# Designing a minibinder against an actinomycete SCP domain

The target is an SCP domain-containing protein from Actinomycetes, possibly just one domain of it. Its binding site spans helices, strands and neighbouring loops.

Target sequence: MLSLVNTERAGAGCPAVRTEGRLTTAAQRHSQDQADHRNMSHTGSDGSTVGDRLDRAGYSWSTYGENVAVNRPSAEAVMAAWMNSPGHRANVLNCAFTELGVGMVTRGDQTYWTQKFAAPR

The 87-residue starting binder: MSKLLKLVKEIAEKFAKENGEKIEVKFKKIGDDYLITIVFENGDKIEFKLSDLSPDPSLPDDEKFLEEEAPLFIRNKFSEYFYKRKQ

Predicted structure:
Amino acid sequence: MLSLVNTERAGAGCPAVRTEGRLTTAAQRHSQDQADHRNMSHTGSDGSTVGDRLDRAGYSWSTYGENVAVNRPSAEAVMAAWMNSPGHRANVLNCAFTELGVGMVTRGDQTYWTQKFAAPR
Amino acid sequence: MSKLLKLVKEIAEKFAKENGEKIEVKFKKIGDDYLITIVFENGDKIEFKLSDLSPDPSLPDDEKFLEEEAPLFIRNKFSEYFYKRKQ
């Protein structure tokens, strides 16, 4: 996922992002929450927002973005889908982001993806 | 104005206030779509189409998801603008 993201960002003239442990933890937890409830959403099952879940992970953000998806079997497939969606593509290509966390949970025949971008405070 | 356009305006005004900015939000209908322009006091602009919020161009298959996307999309536009302004 990281190399796919940084390939797209390089093509847009943006700095590369780096993986960040707290973003990865938050992304993995959100993918698990989506899988547990069979529900693709930016809102957690407890009503939490994207920002709330970053706060819980201990990440001090200045800004953030999030892409979610379901039923894409590979990183290549989900990146292609996101890059064909203007709003999702805008998160990938936002030069202000410096850090990335990715989560993926497969439950049965469904795969729940979460891609979190952020810049620290 | 439609529910989504009102939401976009309210979100933009909220982010502007949080960043100490004064803005004006303008809408222009273009066919079945809208051009949204956020105008800053210094004359700078952020522009995007309402359809840019949708993961699927054939609205309105997912209104609930679209309402969740709007704050993230507008945040993205403001953060991108401030990043470029700093450069």

The binder meets this site with a loop and its second helix. All structures and binding effects here are computed, not measured. Each round makes swaps in the parent, the best design so far.

## The helix across the site

Q: Binder Glu68 hydrogen-bonds to target Ser41, His42 and Thr43, Glu69 to target His42 and His88, and Arg75 to target Tyr64. Is E68R/E69K/R75K a predicted binding upgrade?

A: No, it's a large predicted downgrade, and no reliable pose emerges. Reversing the glutamates' charges probably disrupts hydrogen bonding around target His42.

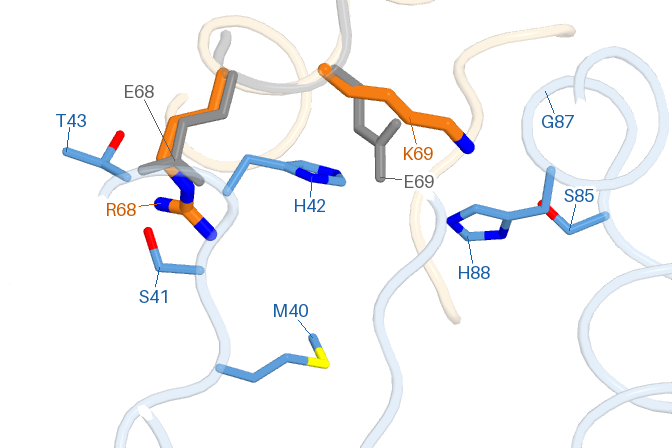
E68R/E69K overlaid on the parent's pose, with old side chains gray, new ones orange, and target residues including His42 and His88 blue. Each close-up shows one of several predicted models, with close polar atoms joined by dashes; the description keeps to bonds found in a majority of the models.

Q: Binder Leu72 rests against target His42, Val50 and Tyr64, and Tyr83 against target Cys95 and Ala96. Would you expect L72I/Y83W to bind more strongly or weakly?

A: Much more weakly, by prediction. Trp83 keeps the tyrosine's partners, but Ile72 trades target Val50 and Tyr64 for Gly65. Isoleucine's branching may fit poorly here.

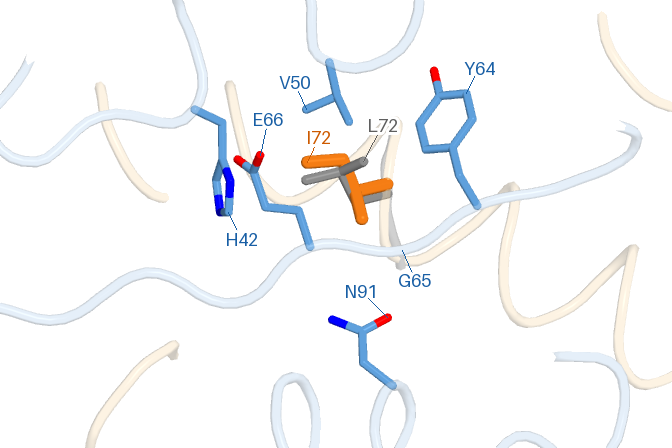
L72I among target His42, Val50, Tyr64 and Gly65.

Q: Binder Leu72 and Arg75 both lean on target Tyr64. Would you classify L72H/R75I as likely affinity-enhancing, affinity-reducing or neutral?

A: Sharply affinity-reducing in the model, with the binder's placement uncertain. Polar histidine may suit leucine's niche badly, and isoleucine cannot supply arginine's hydrogen bond.

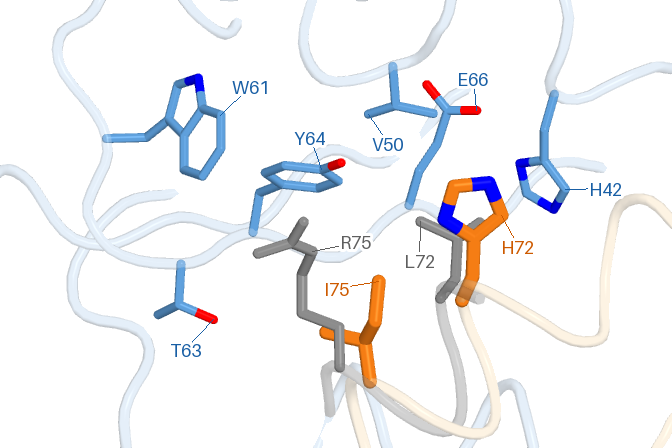
L72H/R75I near target His42, Val50 and Tyr64.

Q: Binder Phe73 covers target Gly87, Ser79 touches target Thr63 and hydrogen-bonds to Asn94, and Glu80 grazes target Leu93 and Asn94. What does F73M/S79L/E80D do to predicted affinity?

A: It lowers it greatly, so the starting design remains the parent. No dependable pose shows why, though leucine may crowd the space serine occupies.

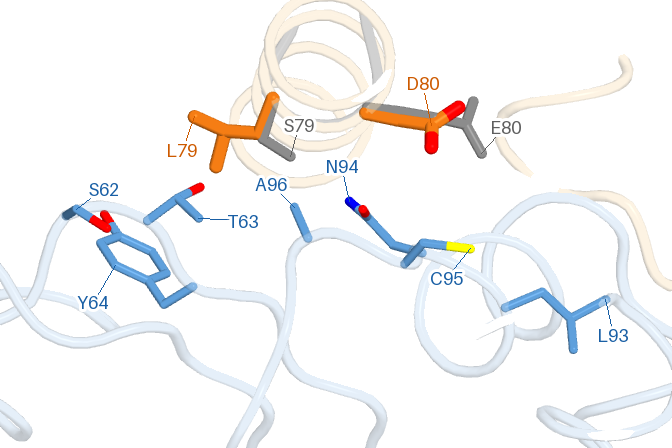
S79L/E80D overlaid on the parent's pose near target Thr63 and Asn94.

## The binder loop and the helix beside it

Q: Binder Leu59, in the loop, has no lasting target contact, and Glu80 only skims target Leu93 and Asn94. Is L59E/E80N a predicted binding upgrade?

A: Yes, it's a predicted upgrade and becomes the parent. Asn80 settles against target Asn94 and hydrogen-bonds to the Cys95 backbone, while Glu59 finds no steady partner. Binder Pro55 gains a backbone hydrogen bond to target Ser85, and Glu69 loses its bond to target His88. Asparagine's amide, both donor and acceptor, plausibly suits the exposed backbone.

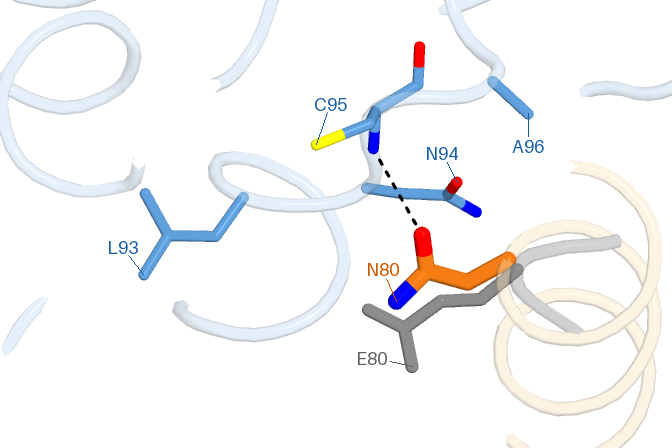
E80N beside target Leu93, Asn94 and Cys95.

Q: Binder Leu72 sits by target Val50 and Tyr64, Ser79 by target Thr63 and Asn94, and Tyr83 by target Cys95 and Ala96. Should L72R/S79F/Y83F give a stronger or weaker binder?

A: Far weaker, the prediction says, and no convincing complex forms. Charge in a largely nonpolar niche, or a ring in serine's small space, could be responsible.

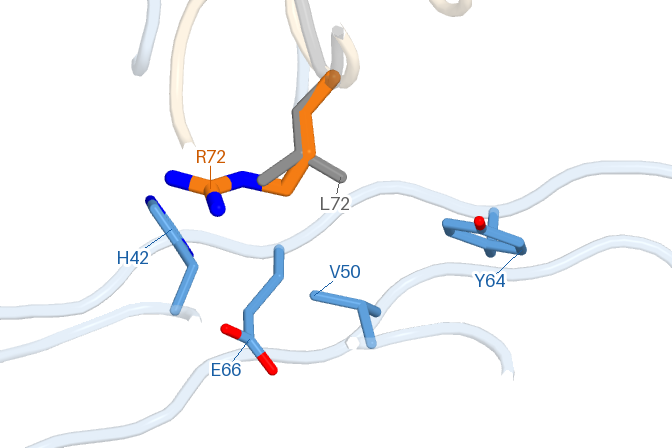
L72R overlaid on the parent's pose near target His42, Val50 and Tyr64.

Q: Binder Ser58 lacks a steady partner, Asn76 hydrogen-bonds to target Ala90, Asn91 and Asn94, and Tyr83 touches target Cys95 and Ala96. Is S58D/N76A/Y83W likely affinity-enhancing, affinity-reducing or neutral?

A: Affinity-enhancing in the model, and all three swaps carry forward. Asp58 forms a salt bridge with target Arg72, Ala76 sheds the hydrogen bonds but still touches target Ala90, and the larger Trp83 also reaches target Pro15. Binder Asp56 now bonds to target Ser85 and His88. Better loop anchoring and broader packing may both contribute.

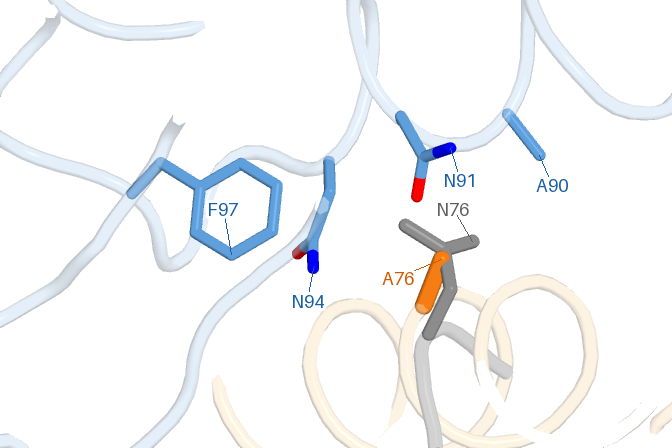
N76A beside target Ala90, Asn91 and Asn94.

Q: Binder Glu69 touches and hydrogen-bonds to target His42, while Phe82 makes no consistent contact. What does E69S/F82L do to predicted affinity?

A: It raises it, giving a new parent. Ser69 merely brushes target His42, and Leu82 stays off the interface, so their contacts don't explain the gain. It may be indirect: binder Asp58 now engages target Val70, and Asp56 nestles against target His88.

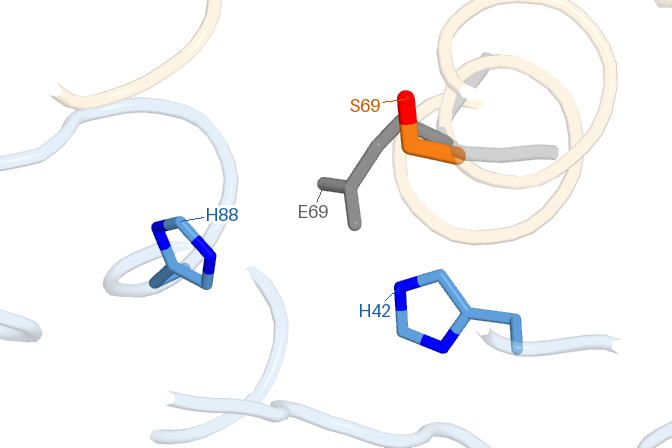
E69S near target His42 and His88.

## The helix's contact face

Q: Binder Phe73 covers target Gly87 and Ala90, Arg75 bonds to target Tyr64, and Asn80 to target Asn94 and Cys95. Is F73P/R75M/N80Y a predicted binding upgrade?

A: No, it's a steep predicted downgrade. Pro73 loses target Ala90, while Met75 and Tyr80 keep their neighbours without the hydrogen bonds. Those losses probably hurt, and proline may also strain the helix.

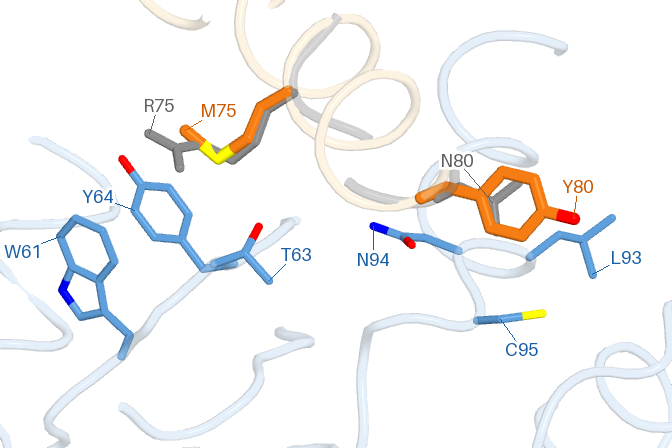
N80Y/R75M near target Tyr64, Asn94 and Cys95.

Q: Binder Phe65 lies against target Met40, Ser41, His42 and Val68, and Arg75 against target Tyr64. With F65M/R75A, would you expect stronger or weaker binding?

A: Weaker, as computed. Met65 retains only target His42, and Ala75 loses target Tyr64, just grazing Asn94. Both replacements seem too small to cover the same surface.

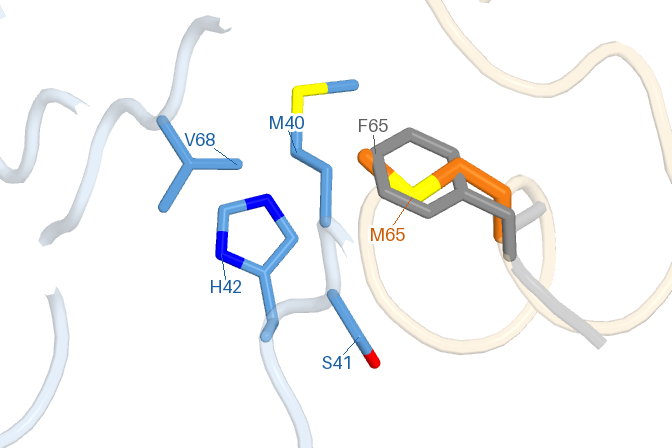
F65M among target Met40, Ser41, His42 and Val68.

Q: Binder Glu68 hydrogen-bonds along target Ser41 to Thr43, and Trp83 spans target Pro15, Cys95 and Ala96. Would you classify E68W/W83F as likely affinity-enhancing, affinity-reducing or neutral?

A: Strongly affinity-reducing, by prediction. Trp68 holds only target Thr43, and Phe83 falls short of target Pro15. Tryptophan presumably cannot replace a carboxylate that accepts several hydrogen bonds, though either swap could drive the loss.

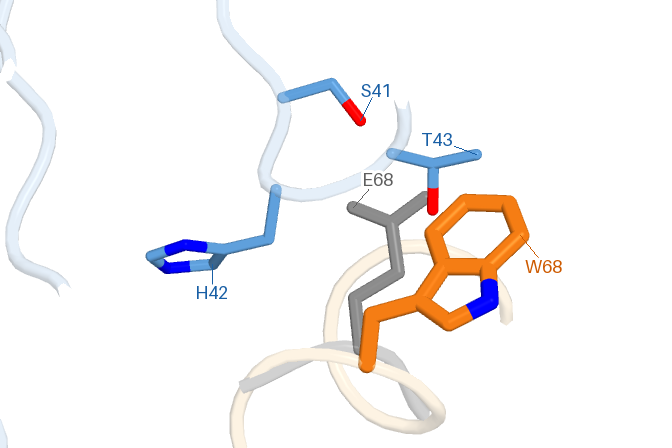
E68W beside target Ser41, His42 and Thr43.

## Loop anchors and helix ends

Q: Binder Glu59 now touches target Met40 and bonds to His88, while Trp83 covers the patch by target Pro15. What does E59A/W83M do to predicted affinity?

A: It lowers it sharply. Ala59 loses target His88 and hardly reaches Met40, and Met83 misses target Pro15. Reduced reach at both positions is the likely cause.

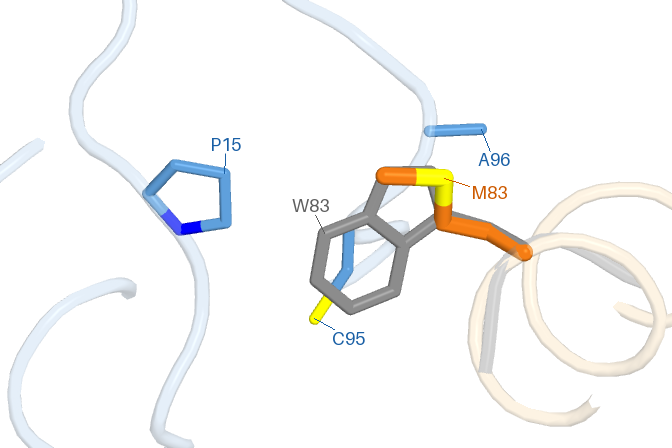
W83M beside target Pro15, Cys95 and Ala96.

Q: Binder Asp52 touches target Pro86 and pairs backbone to backbone with Gly87, while Ser79 bonds to target Thr63. Is D52P/S79R a predicted binding upgrade?

A: No, it's a major predicted downgrade, without a trustworthy pose. Proline lacks a backbone NH and may upset the pairing, while arginine may be too bulky.

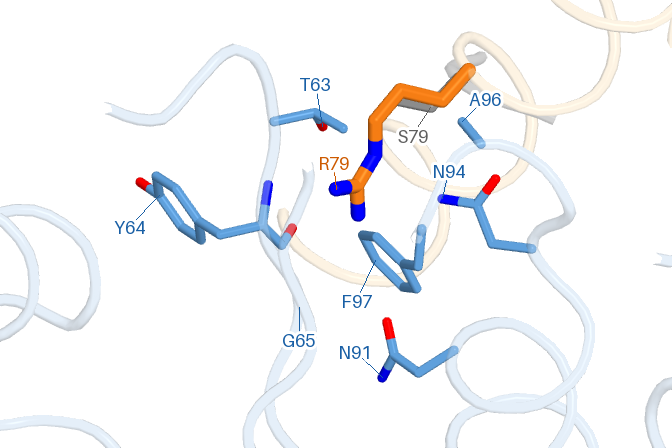
S79R overlaid on the parent's pose near target Thr63 and Asn94.

Q: Binder Glu68 bonds along target Ser41 to Thr43, and Ser69 skims target His42. Should E68K/S69G give a stronger or weaker binder?

A: Much weaker in the model. Lys68 loses the hydrogen bonds, and both new residues scarcely meet the target. This stretch appears to want an acceptor, which lysine is not, and glycine may loosen the helix.

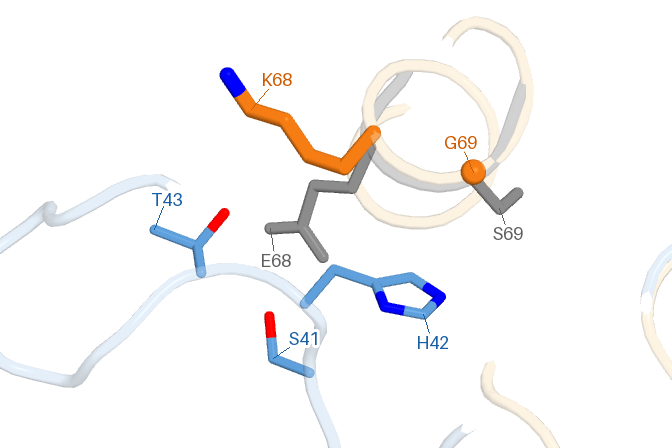
E68K/S69G near target Ser41, His42 and Thr43.

Q: Binder Phe65 covers target Met40 to His42 and Val68, while Asn80 bonds to target Asn94 and Cys95. Is F65M/N80S likely affinity-enhancing, affinity-reducing or neutral?

A: Heavily affinity-reducing, as computed. Met65 keeps only target Met40, Ser80 loses target Cys95, and binder Asp56 releases target Ser85 and His88. Methionine again seems a poor substitute for the ring, and serine may be too short.

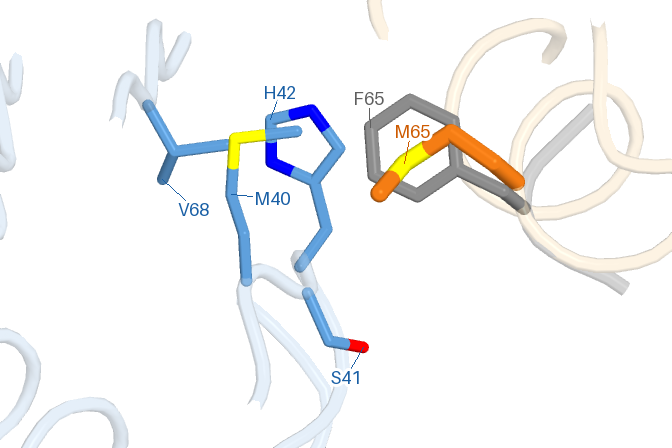
F65M near target Met40, His42 and Val68.

Q: Binder Glu59 touches target Met40 and bonds to His88, while Arg75 bonds to target Tyr64. What does E59Y/R75K do to predicted affinity?

A: It lowers it greatly. Tyr59 keeps target Met40 but bonds to Ser41 in place of His88, and Lys75 touches target Tyr64 without a hydrogen bond. The original bonds may matter more than added bulk or preserved positive charge.

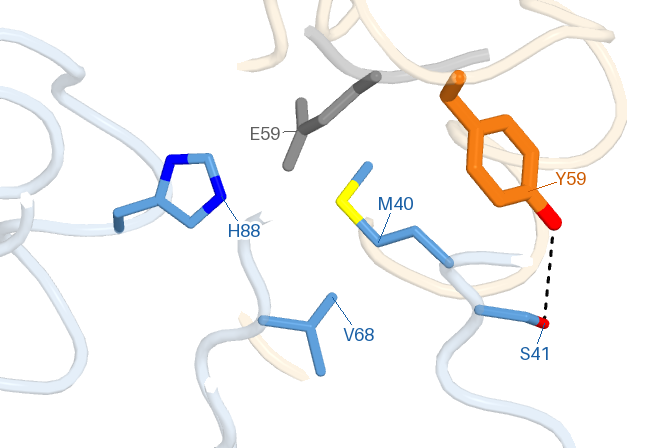
E59Y among target Met40, Ser41 and His88.

## The whole interface

The best design carries S58D/L59E/E69S/N76A/E80N/F82L/Y83W and is predicted to bind far better than the start.

Its sequence: MSKLLKLVKEIAEKFAKENGEKIEVKFKKIGDDYLITIVFENGDKIEFKLSDLSPDPDEPDDEKFLEESAPLFIRAKFSNYLWKRKQ

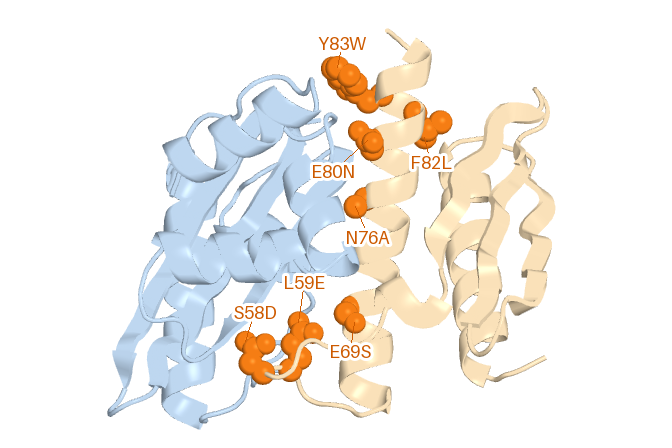
The final complex, with the target pale blue, the binder pale orange, and side chains changed from the start as orange spheres.

Because the swaps come in groups, single-position preferences are inferences. For packing, the predictions favor an aromatic Phe65 by target Met40 and Val68, Leu72 by target Val50 and Tyr64, Phe73 and a small Ala76 by target Ala90, and a broad Trp83 reaching target Pro15.

For hydrogen bonding, they favor Glu68 along target Ser41 to Thr43, Arg75 at target Tyr64, a small polar Ser79 at target Thr63, and Asn80 at the target's Cys95 backbone. They also favor an acidic binder loop, with Asp52 against target Gly87, Asp56 and Glu59 at target His88, and Asp58 at target Val70.

The predictions disfavor designs with positive charge or bulk at binder position 68, replacements for Leu72 or Arg75, large side chains at 79, smaller ones at 65 or 83, or proline at 52 or 73.